Designing a minibinder against a Bradyrhizobium acyl-CoA thioesterase

The surface covered by this binder had three parts: the edge of a strand with exposed backbone and protruding arginines, a small polar loop, and the side of a neighboring helix. It belonged to an acyl-CoA thioesterase from an unclassified Bradyrhizobium, and the binder was a helical protein of 71 residues.

Target sequence: MQSGSSSNPISSRFRIPFRDVDMHGHVHNGAYLSYIETAINDFLRHSGLEGHFVPGAEGRSYHVKKTELTYESPLGFDEAVVARVRVGRIGNSSLTFEGSIERESDNAVSVLGTVIWVCVDTKTRTATSIPSSTRQAISAALNMNS

Starting binder: MKVDPKIFDEIMERARKNPEDLKKLKEFAEEGDPVNLAALLSKILEGGDDDYDFSIEELEELVEMLKEALQ

The predicted pose of the binder on its target:
């Protein structure tokens, strides 16, 4: 059996709540960032990584440096959606998540997103190296997801 | 090809000037550990202060390129 060629696993599944829908019946653009952020946290939990990103763990905190969202198609009230997240890029101090929000009924991509986190020393408040323990955990999670 | 060949050449040029870096590159490439390799590569390329990052796909390619070059 050939393995290693599959889509990212689902990080979150939910239905679009009424509060997020504008007068035209579409999710307003700002709500999608919240969906992506929730999906990242769900990804971390499901991958066994969440303890590494508790603020202050090993004297580090992680802060959003940049987010980028590409809107492909609108979503409406009560549509079932799935979010998929992966680790897309990594440097010495930075970690980039790549994610999608997809309509479950037809697998249409609604939003593609990237979120860049920077590892910061909590005392100096400057960018610092992601701890080796966290890198080992990320490596293990990547092997589980491939 | 995901990896810019100029970047690979620069990595090798700088690593050959520092025997400890070359040793670590070989160890990380043999282990096939792209995430730890990224930290070392970033430090080699930037001198340790900046954050040069790589996609997971680039790192996987670099592991194979380094295995070949350092064998």
């Amino acid at each position: 059996m050939q393995s290693g060629s599959s889509s990212n696993p689902i990080s979150s599944r939910f239905r679009i709540p009424f509060r997020d829908v504008d007068m035209h019946g579409h999710v307003h653009n700002g709500a999608y960032l919240s969906y992506i952020e929730t999906a990242i946290n769900d990804f971390l939990r499901h991958s066994g990584l969440e303890g590494h990103f508790v603020p202050g763990a090993e004297g580090r905190s992680y802060h959003v440096k940049k987010t980028e969202l590409t809107y492909e198609s609108p979503l409406g009230f009560d549509e079932a959606v799935v979010a998929r997240v992966r680790v897309g890029r990594i440097g010495n101090s930075s970690l980039t998540f790549e994610g999608s929000i997809e309509r479950e009924s037809d697998n249409a991509v609604s939003v593609l997103g990237t979120v860049i986190w920077v590892c910061v020393d909590t005392k100096t408040r400057t960018a610092t190296s992601i701890p080796s323990s966290t890198r080992q955990a990320i490596s293990a999670a990547l092997n589980m997801n491939s | 090809m995901k990896v810019d060949p100029k970047i690979f050449d620069e990595i090798m040029e700088r690593a050959r000037k520092n025997p400890e870096d070359l040793k670590k590159l070989k160890e990380f490439a043999e282990e096939g550990d792209p995430v730890n390799l990224a930290a070392l590569l970033s430090k080699i390329l930037e001198g340790g202060d900046d954050d040069y990052d790589f996609s997971i796909e680039e790192l996987e390619e670099l592991v194979e390129m380094l295995k070949e070059a350092l064998q």

The binder's third helix lay against the target's Ile90, Asn92, Arg135 and Ser139. The following loop and the start of its fourth helix ran along the target's strand, making backbone hydrogen bonds to Gly88 and Ile90 and salt bridges to Arg86 and Arg89. All structures and effects on binding described here were computed, and none was checked by experiment.

Each round edited the working design, meaning the best binder so far, and was compared with it. Residues numbered above 71 always belong to the target.

Round 1 changed Ser42 to Asp, Glu57 to Arg, Glu58 to Leu and Leu59 to Gln, a set predicted to be highly damaging. No reliable pose emerged. The two glutamates had paired with the target's Arg86 and Arg89, so removing both and putting a positive charge near Arg86 plausibly spoiled the charge match.

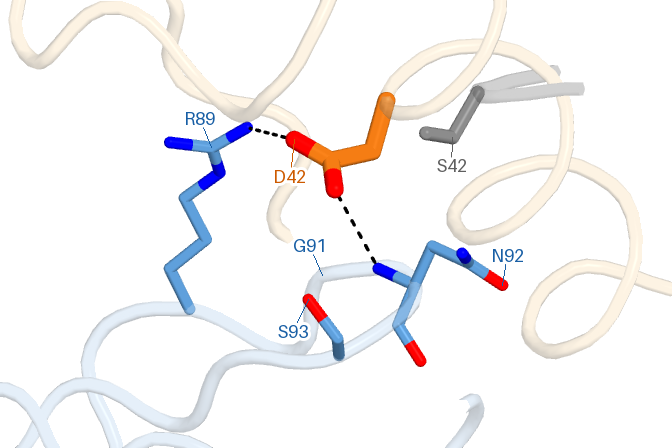
Ser42 to Asp near the target's Arg89, Gly91, Asn92 and Ser93, with the old side chain gray, the new one orange and target residues blue. These views use one predicted model apiece and draw its polar contacts as dashes; the text goes by what most predictions agree on, which may be fewer bonds.

With Phe54 to Leu and Leu59 to Met, round 2 was expected to give a much weaker binder. Met59 pressed more closely against the target's Ile90, but position 54 lost its backbone hydrogen bond to that residue. Leucine has the same backbone groups, so the phenylalanine ring may have helped hold the loop in place.

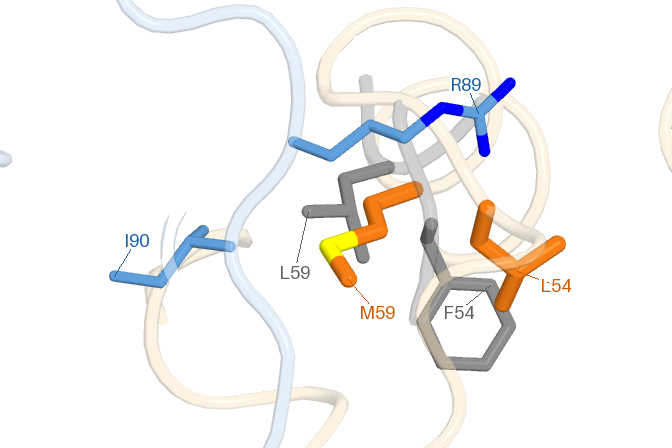
Phe54 to Leu and Leu59 to Met, with the target's Arg89 and Ile90.

Round 3 paired Ala39 to Ser with Ile56 to Met and was predicted to be deleterious. Ser39 gained a hydrogen bond to the target's Asn92, while Met56 kept the backbone bond to Gly88 and reached Arg89 and Ile90. These contacts offered no clear explanation.

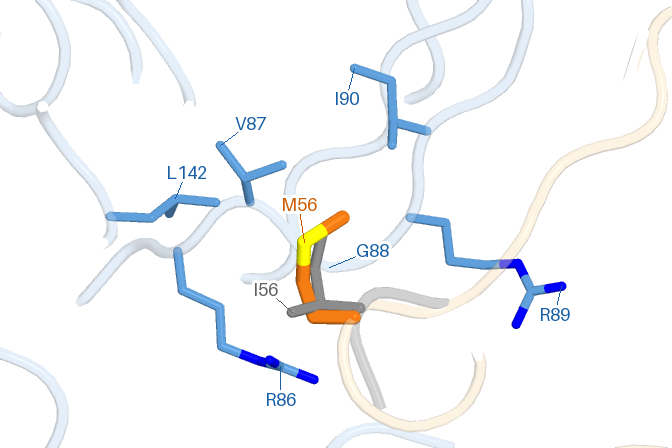
Ile56 to Met beside the target's Arg86 through Ile90 and Leu142.

In round 4, Asp51 to His and Tyr52 to Ala were predicted to be damaging. Asp51 had hydrogen bonded to the target's loop from Asn92 to Ser94, where backbone amides and serine hydroxyls suit a carboxylate. His51 instead bonded to the target's Lys65, suggesting a shifted pose. Position 52 remained at the fringe.

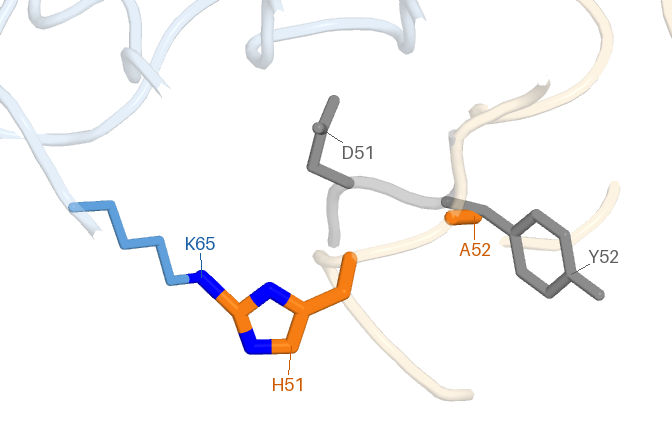
Asp51 to His and Tyr52 to Ala with the target's Lys65, the old binder laid onto the new pose.

Gly32 to Ile, Asn36 to Asp and Ser42 to Asn made up round 5, and a weaker binder was expected. Position 32 still had no lasting contact, 36 still grazed the target's helix, and 42 still rested against Asn92. So little changed that the cause was unclear.

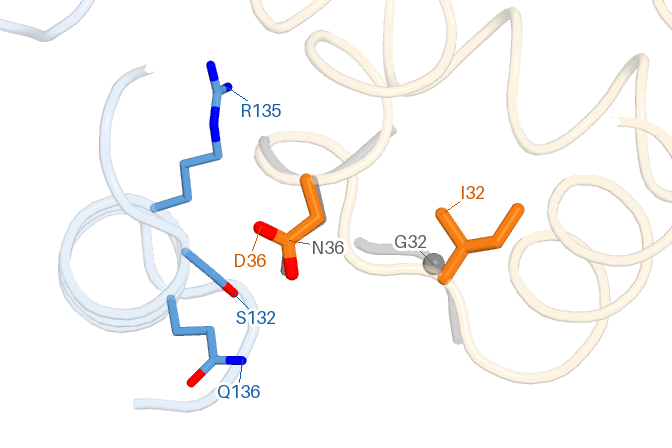
Asn36 to Asp and Gly32 to Ile, with the target's Ser132, Arg135 and Gln136.

Round 6 changed Val35 to Gly, Ala39 to Gly and Ile56 to Val, which together were predicted to be beneficial. Position 35 gave up its side-chain packing, but its backbone now bonded to the target's Ser139 as well as Arg135. Gly39 only brushed Arg135, and Val56 kept the Gly88 bond while adding contact with Leu142. The binder's Pro34 also met Ser139, and its Asn36 gained hydrogen bonds to Ser132. Smaller side chains probably let the helices sit closer. This became the working design.

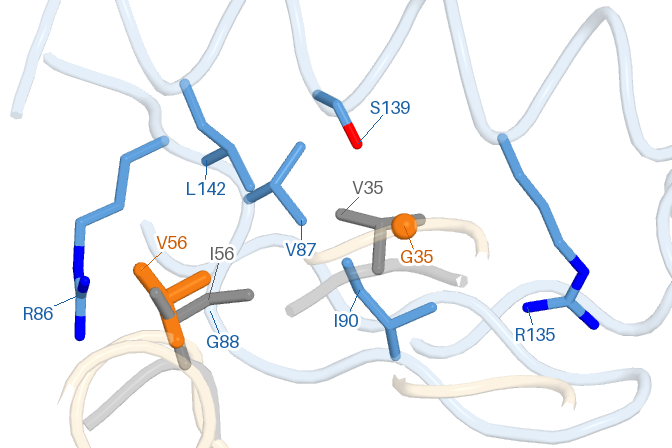
Ile56 to Val and Val35 to Gly, with target residues including Val87, Gly88, Arg135, Ser139 and Leu142.

Pro34 to Asn, Gly39 to Ala and Ser55 to Gly followed in round 7 and were predicted to be strongly deleterious. The complex could not be modeled with confidence. Pro34 had rested on the target's Ser139 and Leu142, and Ser55 on Arg89. Lost nonpolar contact or a floppier loop could have contributed.

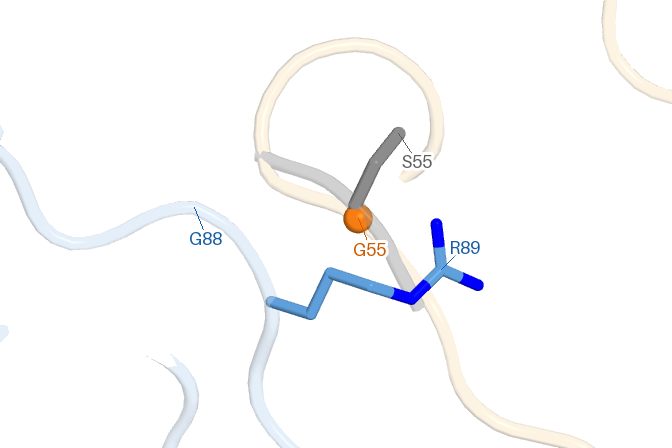
Ser55 to Gly near the target's Gly88 and Arg89, with the variant laid onto the earlier pose.

Round 8 combined Asp21 to Tyr, Asp33 to Ser, Asn36 to Asp and Val56 to Leu, giving what was expected to be a far weaker binder. Its placement was uncertain. Position 21 lay outside the interface, but the other edits replaced the binder's partners for Ser139, Ser132 and Val87 all at once.

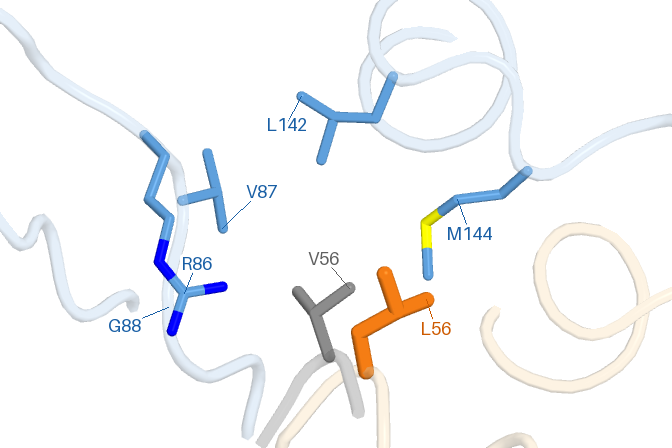
Val56 to Leu near the target's Arg86, Val87, Gly88, Leu142 and Met144.

For round 9, Asp33 to Phe, Phe54 to Leu, Val56 to Ile and Leu59 to Met were predicted to be very damaging. Again there was no dependable pose. A phenylalanine side chain could not replace the hydrogen bond from Asp33 to the target's Ser139, and the set also repeated both edits from round 2.

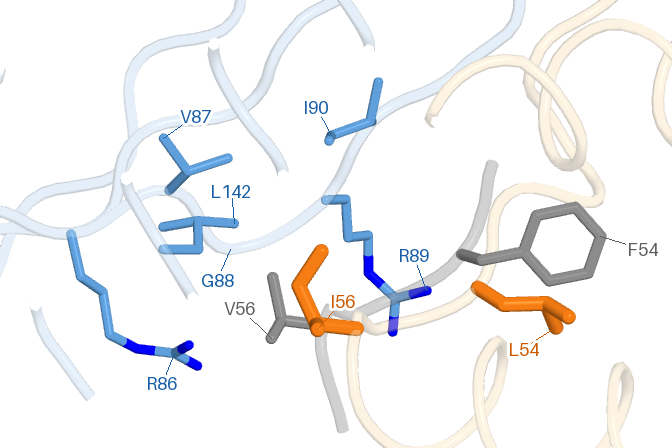
Val56 to Ile and Phe54 to Leu along the target's Arg86 through Ile90 and Leu142.

Round 10 brought Asn36 to Trp, Asp50 to Leu, Ser55 to Asp and Val56 to Ser. The set was predicted to be severely deleterious, and the model settled on no convincing arrangement. Serine would poorly match the nonpolar patch formed by the target's Val87 and Leu142, while tryptophan would be bulky beside Ser132.

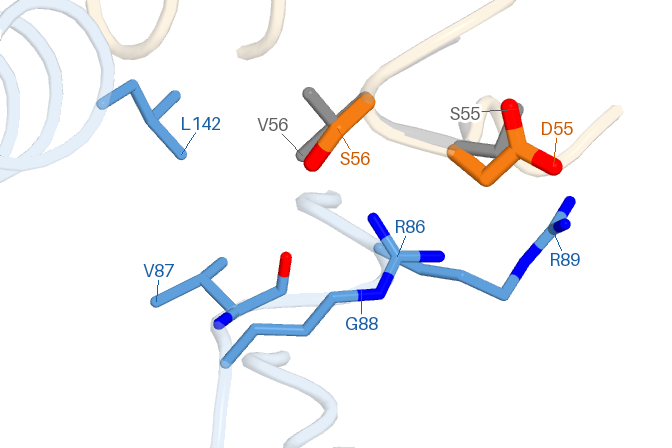
Val56 to Ser and Ser55 to Asp near the target's Val87, Arg89 and Leu142, with the variant laid onto the earlier pose.

A much weaker binder was expected from round 11, which changed Pro34 to Tyr, Ala38 to Phe and Ser55 to His. Tyr34 met the target's Met144 in place of Ser139 and Leu142. Phe38 and His55 kept their partners, Ile90 and Arg89, but the binder lost Asp33's hydrogen bond, Glu58's salt bridge and Leu59's contact with Ile90. The rings may have propped the surfaces apart.

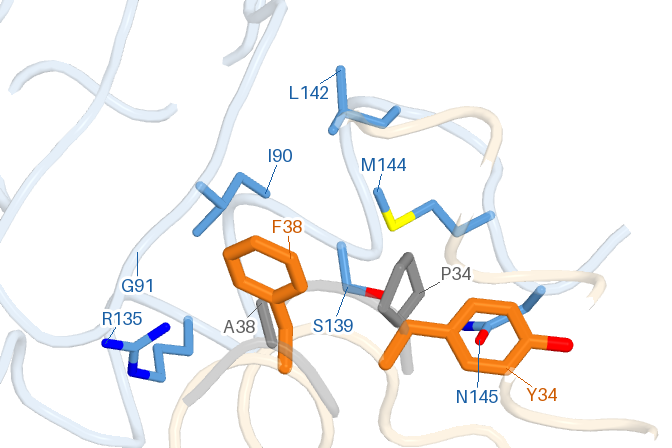
Pro34 to Tyr and Ala38 to Phe, with target residues including Ile90, Ser139, Leu142 and Met144.

Ser55 to Thr and Glu60 to His, in round 12, were predicted to be highly damaging. Thr55 still lay against the target's Arg89, and His60 skimmed Asn143. Glu58 lost its salt bridge, while Asp51 picked up bonds to Asn92 and Ser93. This modest exchange did not account for so large a drop.

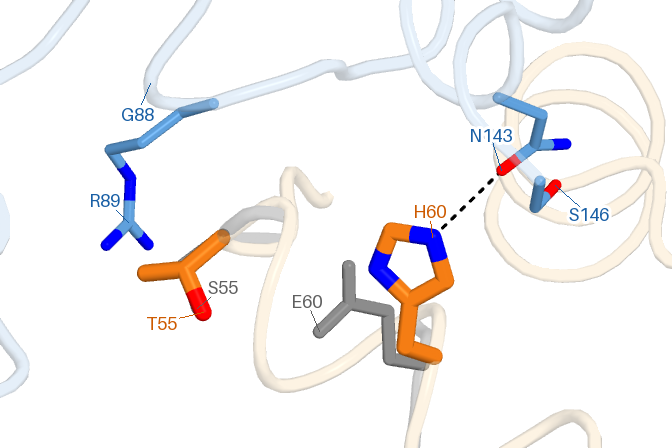
Ser55 to Thr and Glu60 to His, with the target's Gly88, Arg89, Asn143 and Ser146.

Round 13 tried Asn36 to Trp with Tyr52 to Ser, and the pair was predicted to be strongly deleterious. No trustworthy pose was found. Tyr52 had hardly engaged the target, so the likelier cause was replacing Asn36's hydrogen bonds to Ser132 with a large ring, though tyrosine might also have supported the binder's loop.

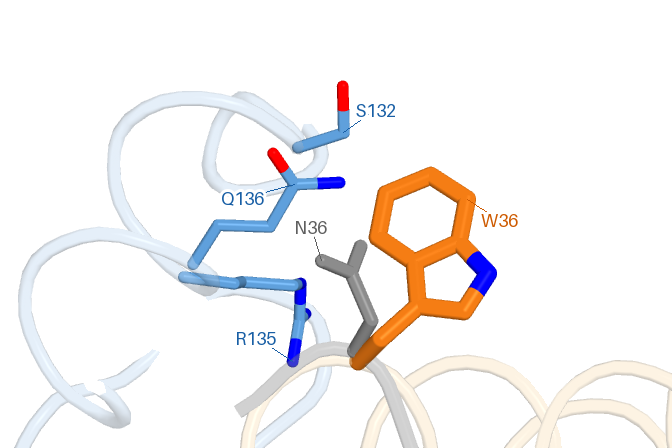
Asn36 to Trp near the target's Ser132, Arg135 and Gln136.

In round 14, Gly35 to Val, Ser42 to Asn and Val56 to Leu were expected to make a far weaker binder. Asn42 stayed against the target's Asn92, and Leu56 reached Ile90. Val35 made more nonpolar contact, but its backbone bond to Ser139 disappeared, as did Asn36's bonds to Ser132. Much of round 6 was undone, consistent with valine acting as a spacer between the helices.

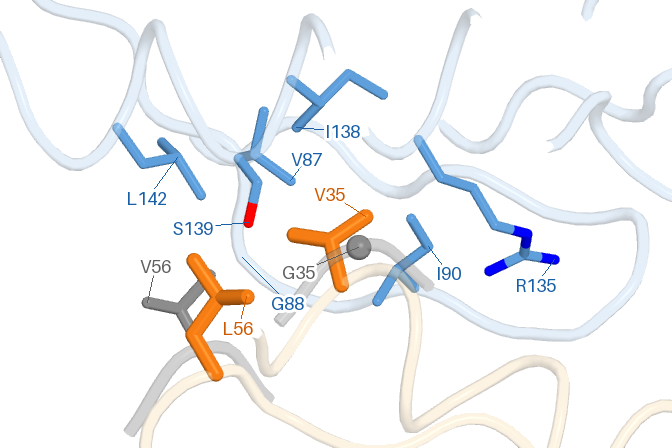
Val56 to Leu and Gly35 to Val, with target residues including Val87, Ile90, Arg135, Ser139 and Leu142.

Round 15 changed Pro34 to Leu, Glu46 to Gln, Tyr52 to Phe and Glu58 to Gln, and was predicted to be advantageous. Leu34 kept contact with the target's Leu142 and gained a backbone hydrogen bond to Ser139, plausibly because leucine has the amide hydrogen that proline lacks. Gln46 stayed clear of the target and Phe52 remained peripheral. Glu58's salt bridge to Arg89 and Leu59's contact with Ile90 were lost, so neither appeared essential. All four edits entered the working design.

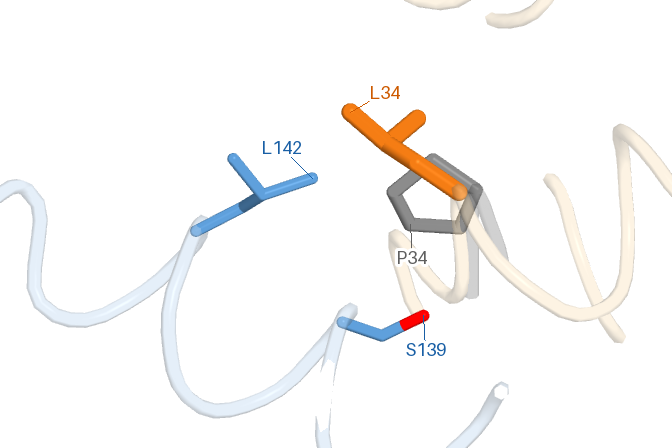
Pro34 to Leu beside the target's Ser139 and Leu142.

Leu34 to His, Asp53 to Glu, Val56 to Ile and Glu57 to Lys came in round 16, where a much weaker binder was expected. His34 retained the backbone bond but lost the target's Leu142, and Lys57 gave up the salt bridge to Arg86. These losses probably mattered, even though Glu53 added contacts and Ile56 reached Ile90.

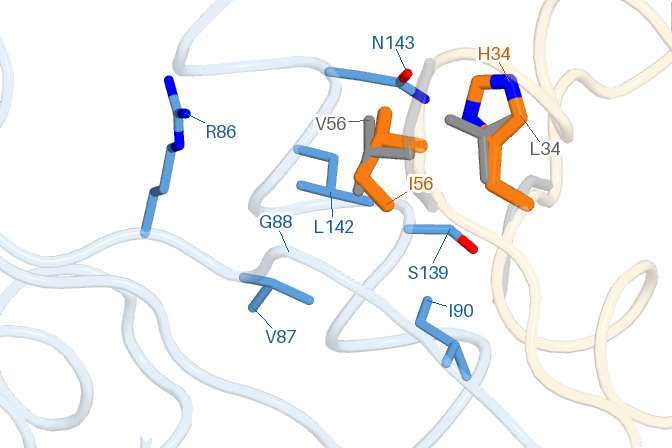
Val56 to Ile and Leu34 to His, with target residues including Val87, Ile90, Ser139 and Leu142.

Round 17 joined Asp53 to Glu with Ser55 to Asn and was predicted to be very damaging. Glu53 kept the salt bridge to the target's Arg89 and extended to Gly91 and Ser94, while Asn55 drew back from Arg89. Serine often caps the start of a helix, so its loss may have altered the local geometry, but the two edits could not be separated.

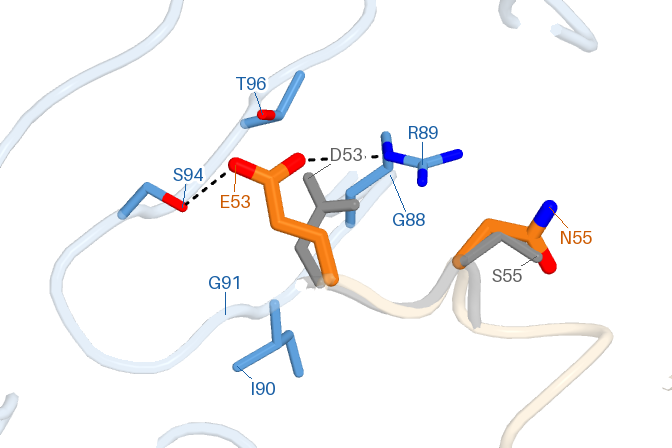
Asp53 to Glu and Ser55 to Asn, with target residues including Gly88, Arg89, Gly91 and Ser94.

Val3 to Ile, Gly35 to Val and Asn36 to Asp, in round 18, were predicted to be severely deleterious. Position 3 stayed away from the target. Val35 kept both backbone bonds this time, but Asp36 lost the bonds to Ser132, and Leu34 lost its hold on Ser139 and Leu142. Valine may again have displaced its neighbors, and aspartate cannot donate a side-chain hydrogen bond as asparagine does.

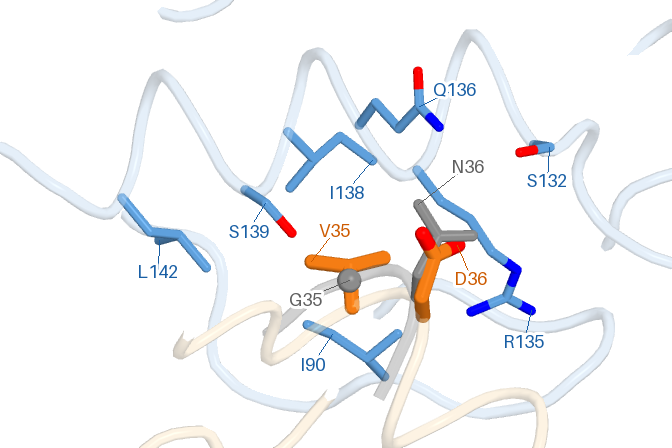
Gly35 to Val and Asn36 to Asp, with target residues including Ser132, Arg135, Ser139 and Leu142.

Round 19 changed Glu31 to Ala and Gly32 to Gln, and the result was expected to be a stronger binder. Ala31 came lightly against the target's Asn143, and Gln32 formed a hydrogen bond to it through its own backbone. The gain may therefore have come from a better-placed loop. Both edits were kept.

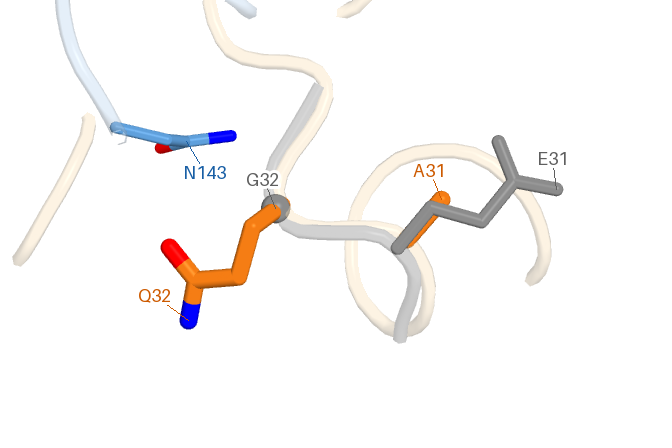
Gly32 to Gln and Glu31 to Ala beside the target's Asn143.

That design, carrying the edits of rounds 6, 15 and 19, was the best overall. Its interface was modeled with confidence, and it was expected to be a much stronger binder than the starting design.

Final binder: MKVDPKIFDEIMERARKNPEDLKKLKEFAEAQDLGNLAGLLSKILQGGDDDFDFSVEQLEELVEMLKEALQ

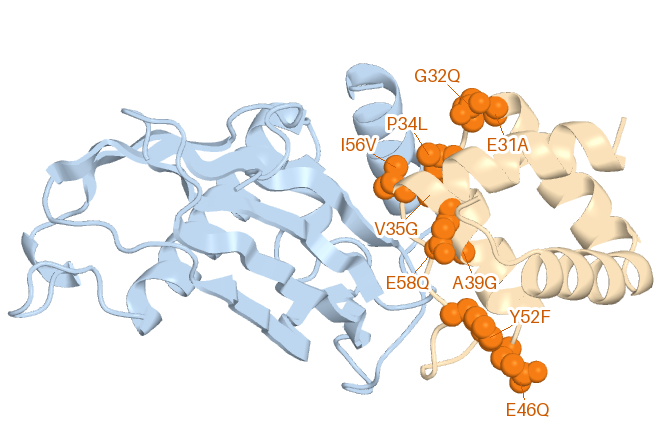
The whole final complex, with the target pale blue, the binder pale orange and side chains that differ from the start shown as orange spheres.

Since edits always came in groups, the preferences at single positions remained inferences. Along the target's helix, the predictions favored a close approach by binder residues 32 to 36. Backbone groups at 32, 34 and 35 bonded to Asn143, Ser139 and Arg135, with glycine at 35 leaving room and leucine at 34 covering Leu142. Asp33 and Asn36 supplied short polar partners for Ser139 and Ser132, and small residues suited 38, 39 and 42.

Along the target's strand, the predictions favored Phe54 and a compact, nonpolar Val56, with backbone bonds to Ile90 and Gly88. Ser55 sat between them, and every set that replaced it fared much worse. Asp53 and Glu57 matched Arg89 and Arg86, whereas the charge at 58 was dispensable. The predictions argued against aromatic rings at 34, 36 or 38, aspartate at 36, a positive charge at 57, and larger side chains at 35 or 56, even when those touched more of the target.